# Fitting an antibody Fv to a charged face of a Mesorhizobium oxidoreductase

The chemical problem at this site was charge. Glutamates, arginines and lysine lay close together on helices and strands, with small nonpolar patches between them. A binder had to cover that surface while making up for the water it stripped from polar groups.

The target was an NAD(P)/FAD-dependent oxidoreductase from an unclassified Mesorhizobium, possibly just one domain of it: MVVIGAGTLGLCSALHLVEQGARVTVLEGQSIASGSSGRSVGVVGSQFTDPFEIMLRVHALRRFRQWESQGLGFNHIGYLRLARTQKQMELFAKSVEIQEEAGLRSRLYRANELTELVPHINPGGLEGGLFGPDNGFLDPHEMCTFLAHSVRTQGGEIR

The starting Fv was: VH: EVQLQESGPGLAKPSQTLSLTCSVTGSSITSRYWNWIRKFPGNKLEYMGYIDYDGDTFYNPSLKSQISITRDTSKNHYYLQLNSVTTEDTATYYCARQHSPNVPFNVWGTGTTVTVSS VL: DIVLTQSPASLPVSLGQRATISCRASKSGSGGSKIYVHWYQQKPGQPPKPLIYLTSVLKSGVPARFSGSGSGTDFTLNIHPVEEEDAATYYCQHYEDNLWTFGGGTKLEIK

All structures and binding effects here are model predictions, not experimental findings. Numbering runs sequentially along each chain. Binder residues are marked heavy or light, and all others belong to the target. Each step was compared with the parent, the best design up to that point.

## 1. Heavy N102Y

Heavy Asn102, in CDR-H3, hydrogen-bonded to Arg110, Glu113 and the Leu108 backbone, and lay against Leu108 and Arg110. N102Y was predicted to weaken binding and was dropped. The variant could not be placed reliably, but a bulky phenol probably could not reproduce the compact amide's donor and acceptor geometry.

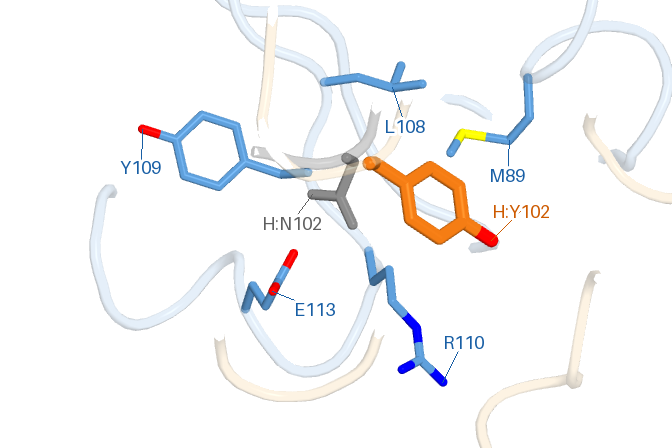
Heavy N102Y near target Leu108, Arg110 and Glu113, with the old side chain gray, the new one orange and target residues blue. In every panel, a dashed line is a polar contact in that particular model; some don't hold up in repeat predictions, and the text doesn't count them.

## 2. Light S33K

Light Ser33, in CDR-L1, touched Asn112 and hydrogen-bonded to it. Against the parent, S33K came out worse in predicted binding, so serine stayed. No trustworthy pose emerged. Perhaps a flexible cation had little to gain beside this neutral residue.

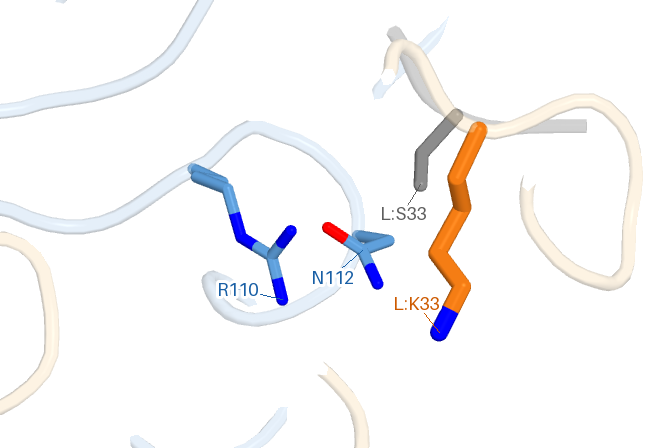
Light S33K beside target Arg110 and Asn112.

## 3. Light S33W

The same serine, with its Asn112 contact, became tryptophan. Here was the deal with this variant: it was predicted to bind better, and it became the parent. The indole lost the hydrogen bond but spread across Ala111, Asn112 and Pro123. Covering that patch was apparently worth more than a small polar contact.

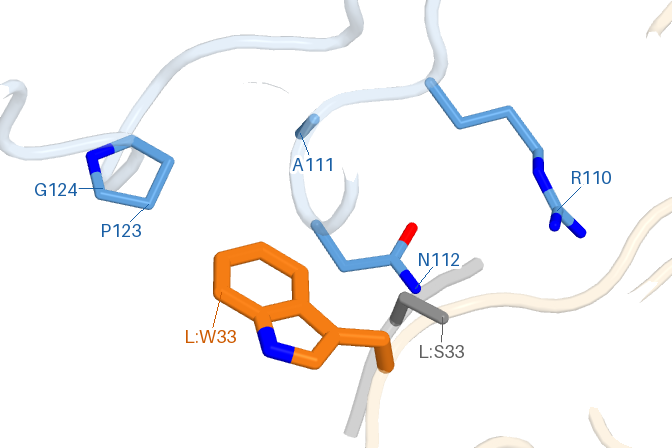
Light S33W with target Ala111, Asn112 and Pro123.

## 4. Light K34R

In the parent, light Lys34 formed a salt bridge with Glu127 and a hydrogen bond with Gln86. K34R left predicted binding essentially unchanged and was not kept. Arginine preserved the bridge without the Gln86 bond, suggesting that the charge mattered more than the group carrying it.

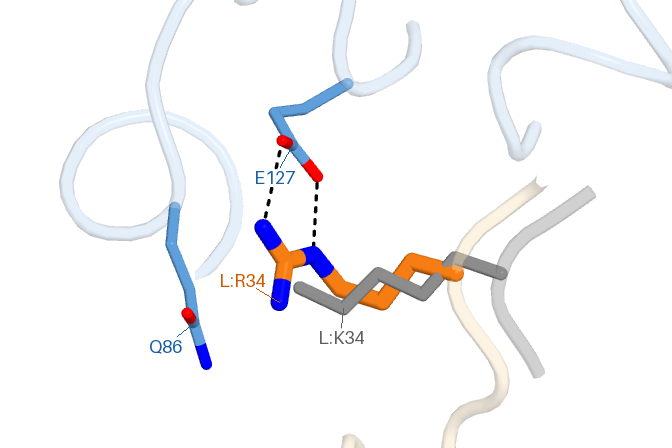
Light K34R near target Gln86 and Glu127.

## 5. Heavy N102S

Serine replaced the heavy-chain asparagine that linked Leu108, Arg110 and Glu113. Relative to the parent, modelled binding was far worse, and the mutation was discarded. There was no dependable pose, but serine was probably too short to span those partners. With larger and smaller residues both losing, the amide's particular fit looked important.

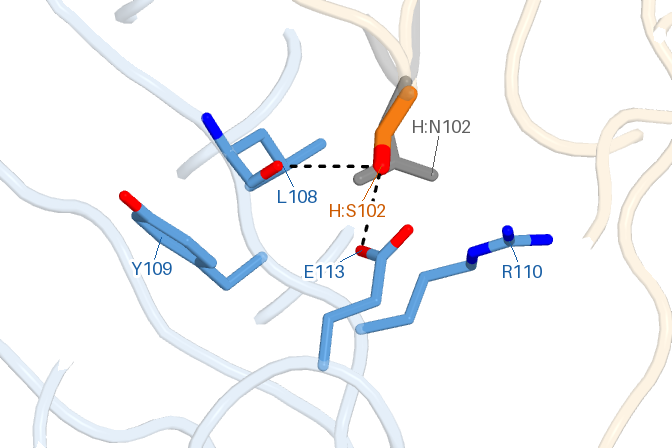
Heavy N102S among target Leu108, Arg110 and Glu113.

## 6. Heavy S100Q

Heavy Ser100 rested on Arg107 and hydrogen-bonded to the Leu108 backbone. The S100Q variant was predicted to bind better and was carried forward. Glutamine kept those contacts and added hydrogen bonds to Glu100 and the Ser106 backbone, likely thanks to its reach and its ability to both donate and accept. Elsewhere, light Val57 gained packing on Ala93 and light Tyr95 on Arg110, while heavy Tyr33 lost its bond to Arg107.

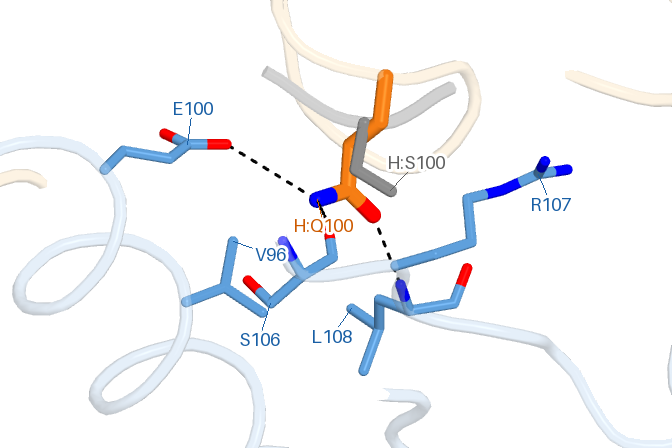
Heavy S100Q with target Glu100, Ser106, Arg107 and Leu108.

## 7. Light Y53F

Light Tyr53, a framework residue, sat on Ala93 and hydrogen-bonded to its backbone and to Glu97. Y53F strengthened predicted binding and joined the parent. The ring stayed on Ala93 without those bonds, light Lys59 settled against Glu97, and light Leu58 lost a backbone bond to Lys94. The hydroxyl may not have been repaying the cost of leaving water.

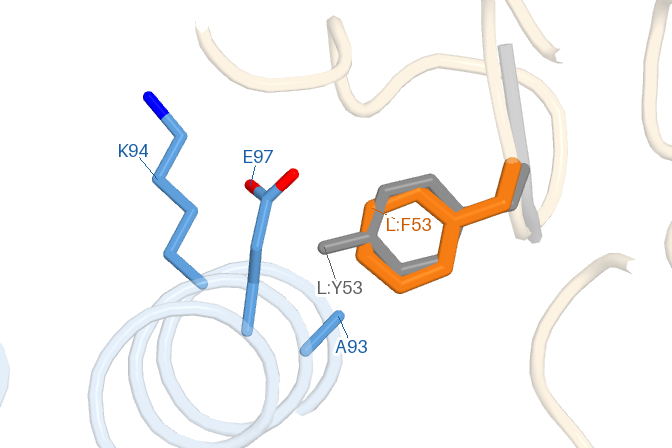
Light Y53F beside target Ala93, Lys94 and Glu97.

## 8. Light K34E

This mutation reversed the charge of light Lys34, the partner of Glu127 and Gln86. Compared with the parent, predicted binding was far worse, so lysine remained. No convincing pose was found. Repulsion from Glu127 was the likely cause, consistent with arginine having been tolerated.

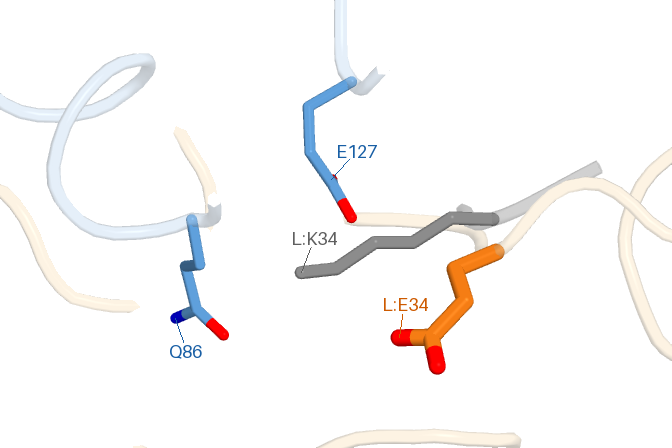
Light K34E laid onto the parent's pose, near target Gln86 and Glu127.

## 9. Heavy P101A

Heavy Pro101 leaned on Arg107. The alanine variant was predicted to bind worse and was set aside. Alanine made no lasting contact, heavy Gln100 lost its bonds to Glu100 and Ser106, and heavy Asn102 stopped packing on Leu108, although light Phe53 and light Leu54 gained some packing. Removing the ring without supplying a new interaction may have loosened CDR-H3.

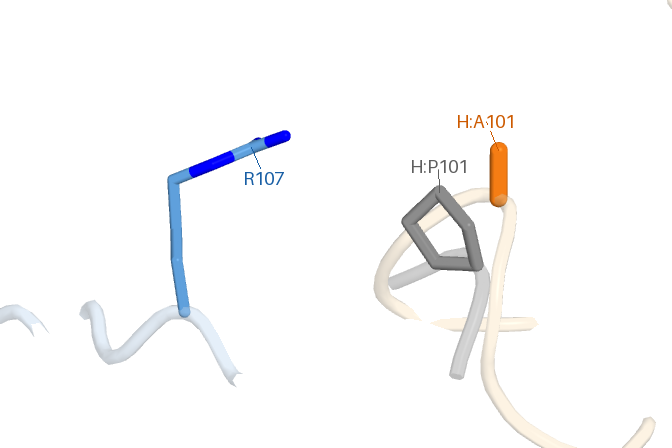
Heavy P101A next to target Arg107.

## 10. Heavy P101Q/N102H

Both heavy Pro101, on Arg107, and heavy Asn102, with its network to Leu108, Arg110 and Glu113, were replaced. P101Q/N102H greatly weakened predicted binding, and neither was kept. The glutamine hydrogen-bonded to Arg107. The histidine touched Leu108 and bonded to Glu113, but lacked the bonds to Arg110 and the Leu108 backbone. Heavy Gln100 again lost Glu100 and Ser106, and light Tyr95 came off Arg110. Losing the asparagine was a plausible cause, though the pair could not be separated.

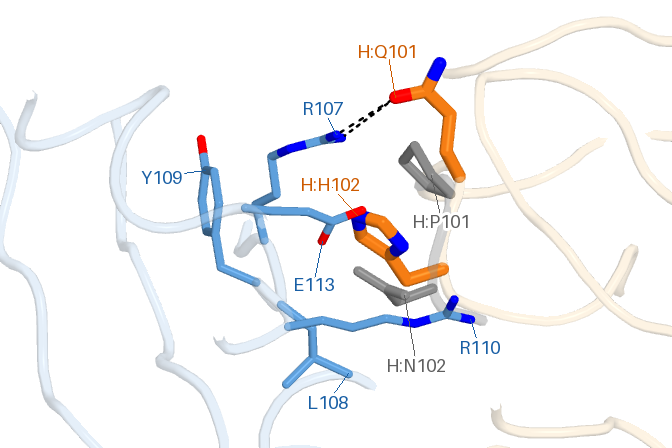
Heavy P101Q/N102H with target Arg107, Leu108, Arg110 and Glu113.

## 11. Light F53M/L58I

Light Phe53 covered Ala93, while light Leu58 only grazed Glu97. Against the parent, the pair was about equivalent in predicted binding and was not adopted. Methionine still covered Ala93, and isoleucine had no consistent contact. This suggested that Ala93 needed a nonpolar neighbor, not necessarily a ring.

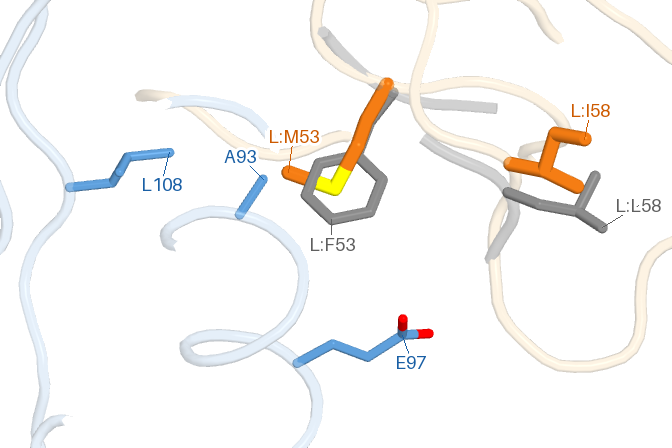
Light F53M/L58I near target Ala93, Glu97 and Leu108.

## 12. Light V57D/S60D

In CDR-L2, light Val57 nestled against Glu90, Ala93 and Lys94, and the backbone of light Ser60 bonded to Glu97. The double aspartate variant was predicted to bind far worse and was dropped. Its pose was uncertain. Added carboxylates near Glu90 and Glu97 probably met repulsion, but neither mutation could be blamed alone.

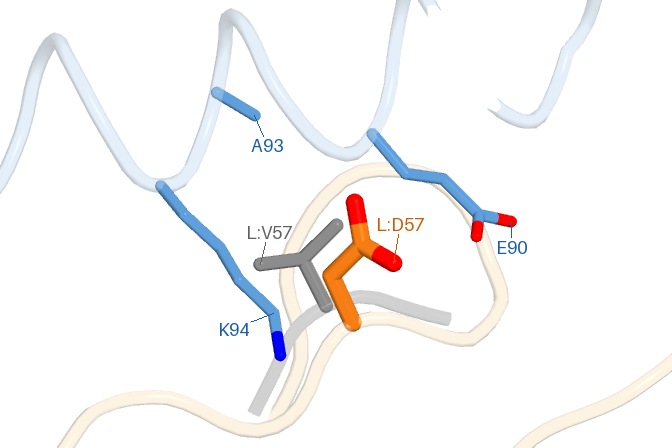
Light V57D laid onto the parent's pose, beside target Glu90, Ala93 and Lys94.

## 13. Heavy P101R/light Y95R

Heavy Pro101 touched Arg107, and light Tyr95, in CDR-L3, lay on Arg110 and bonded to it through the backbone. Together the mutations strengthened predicted binding, and both entered the parent. Heavy Arg101 formed salt bridges with Glu113 and Glu116. Light Arg95 kept the backbone bond and also paired with Glu113, while light Tyr36 gained a bond to the Glu127 backbone. Attraction to the acidic helix apparently outweighed placing light Arg95 near the positive Arg110, though neither arginine was tested alone.

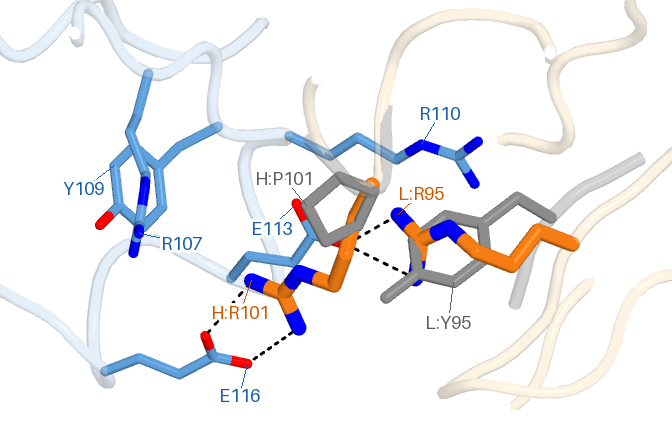
Heavy P101R/light Y95R with target Arg110, Glu113 and Glu116.

## 14. Light W33R

Light Trp33 covered Ala111, Asn112 and Pro123. Relative to the parent, W33R was worse in modelled binding, so tryptophan stayed. Arginine touched only Asn112. Like the earlier lysine, it seemed to bring charge to a patch better suited to a broad nonpolar face.

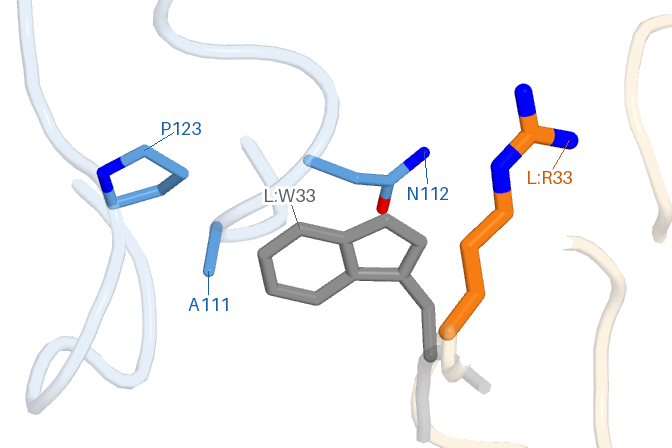
Light W33R with target Ala111, Asn112 and Pro123.

## 15. Light S56Y

Light Ser56 hydrogen-bonded to Glu90. The tyrosine variant was predicted to bind about the same and was not retained. It gave up that bond, bonded to Gln86 instead, and lay against Gln86 and Glu90. The gains and the loss may simply have cancelled.

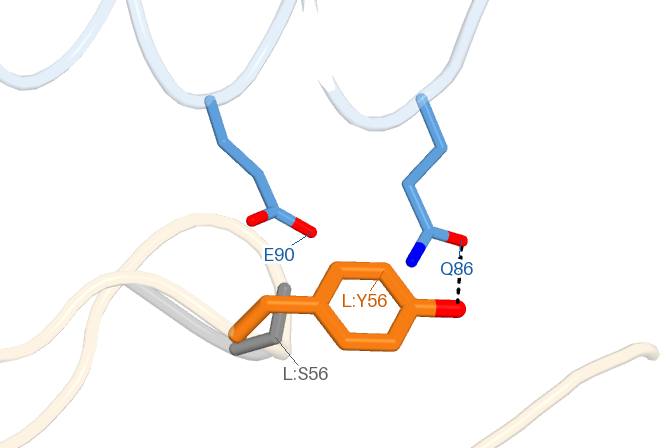
Light S56Y near target Gln86 and Glu90.

## 16. Light V57P

Light Val57 filled the space by Glu90, Ala93 and Lys94. V57P weakened predicted binding and was left out. Proline kept Glu90 and Ala93 but missed Lys94. Reduced coverage, perhaps along with a constrained backbone, could explain the drop.

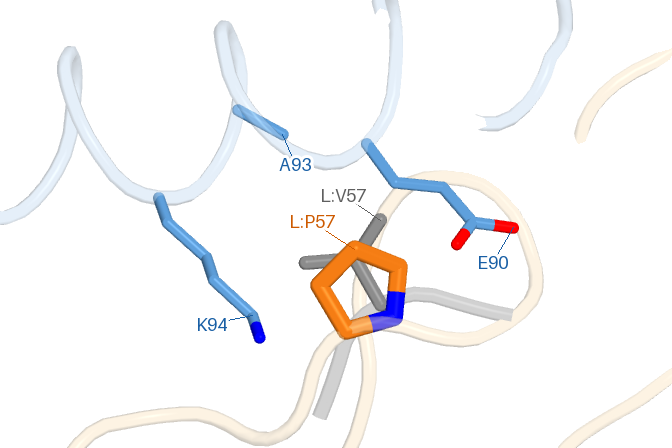
Light V57P beside target Glu90, Ala93 and Lys94.

## What this target wanted from a binder

The best design came from step 13 and carried heavy S100Q/P101R and light S33W/Y53F/Y95R: VH: EVQLQESGPGLAKPSQTLSLTCSVTGSSITSRYWNWIRKFPGNKLEYMGYIDYDGDTFYNPSLKSQISITRDTSKNHYYLQLNSVTTEDTATYYCARQHQRNVPFNVWGTGTTVTVSS VL: DIVLTQSPASLPVSLGQRATISCRASKSGSGGWKIYVHWYQQKPGQPPKPLIFLTSVLKSGVPARFSGSGSGTDFTLNIHPVEEEDAATYYCQHREDNLWTFGGGTKLEIK

Its predicted binding was far better than the start's, with moderate confidence in the modelled interface.

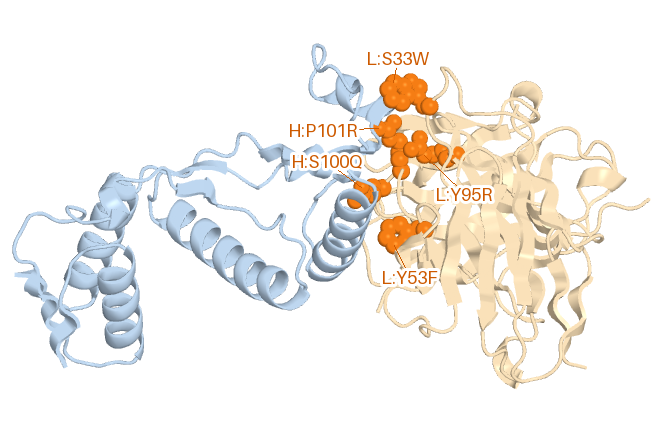
The final complex, with the target pale blue, the binder pale orange and side chains differing from the start as orange spheres.

The predictions favored amides along the target's Ser106 to Arg110 stretch. Heavy Gln100 reached the exposed backbone and Glu100, and heavy Asn102 tied together Leu108, Arg110 and Glu113. Every variant lacking that asparagine fared worse.

They favored positive charge facing acids: lysine or arginine at light 34 for Glu127, and the arginine pair at heavy 101 and light 95 for Glu113 and Glu116. Light Lys59 also paired with Glu97, but was never varied.

On the nonpolar patches, they favored tryptophan at light 33 over Ala111 and Pro123, phenylalanine or possibly methionine at light 53 over Ala93, and valine at light 57. Light 56 accepted either serine or tyrosine.

The predictions argued against acids facing Glu127 or the helix bearing Glu90 and Glu97, cations at light 33, alanine at heavy 101 and proline at light 57. Hydrogen bonds were not automatically worth keeping, since predicted binding improved at light 33 and light 53 when they gave way to nonpolar contact.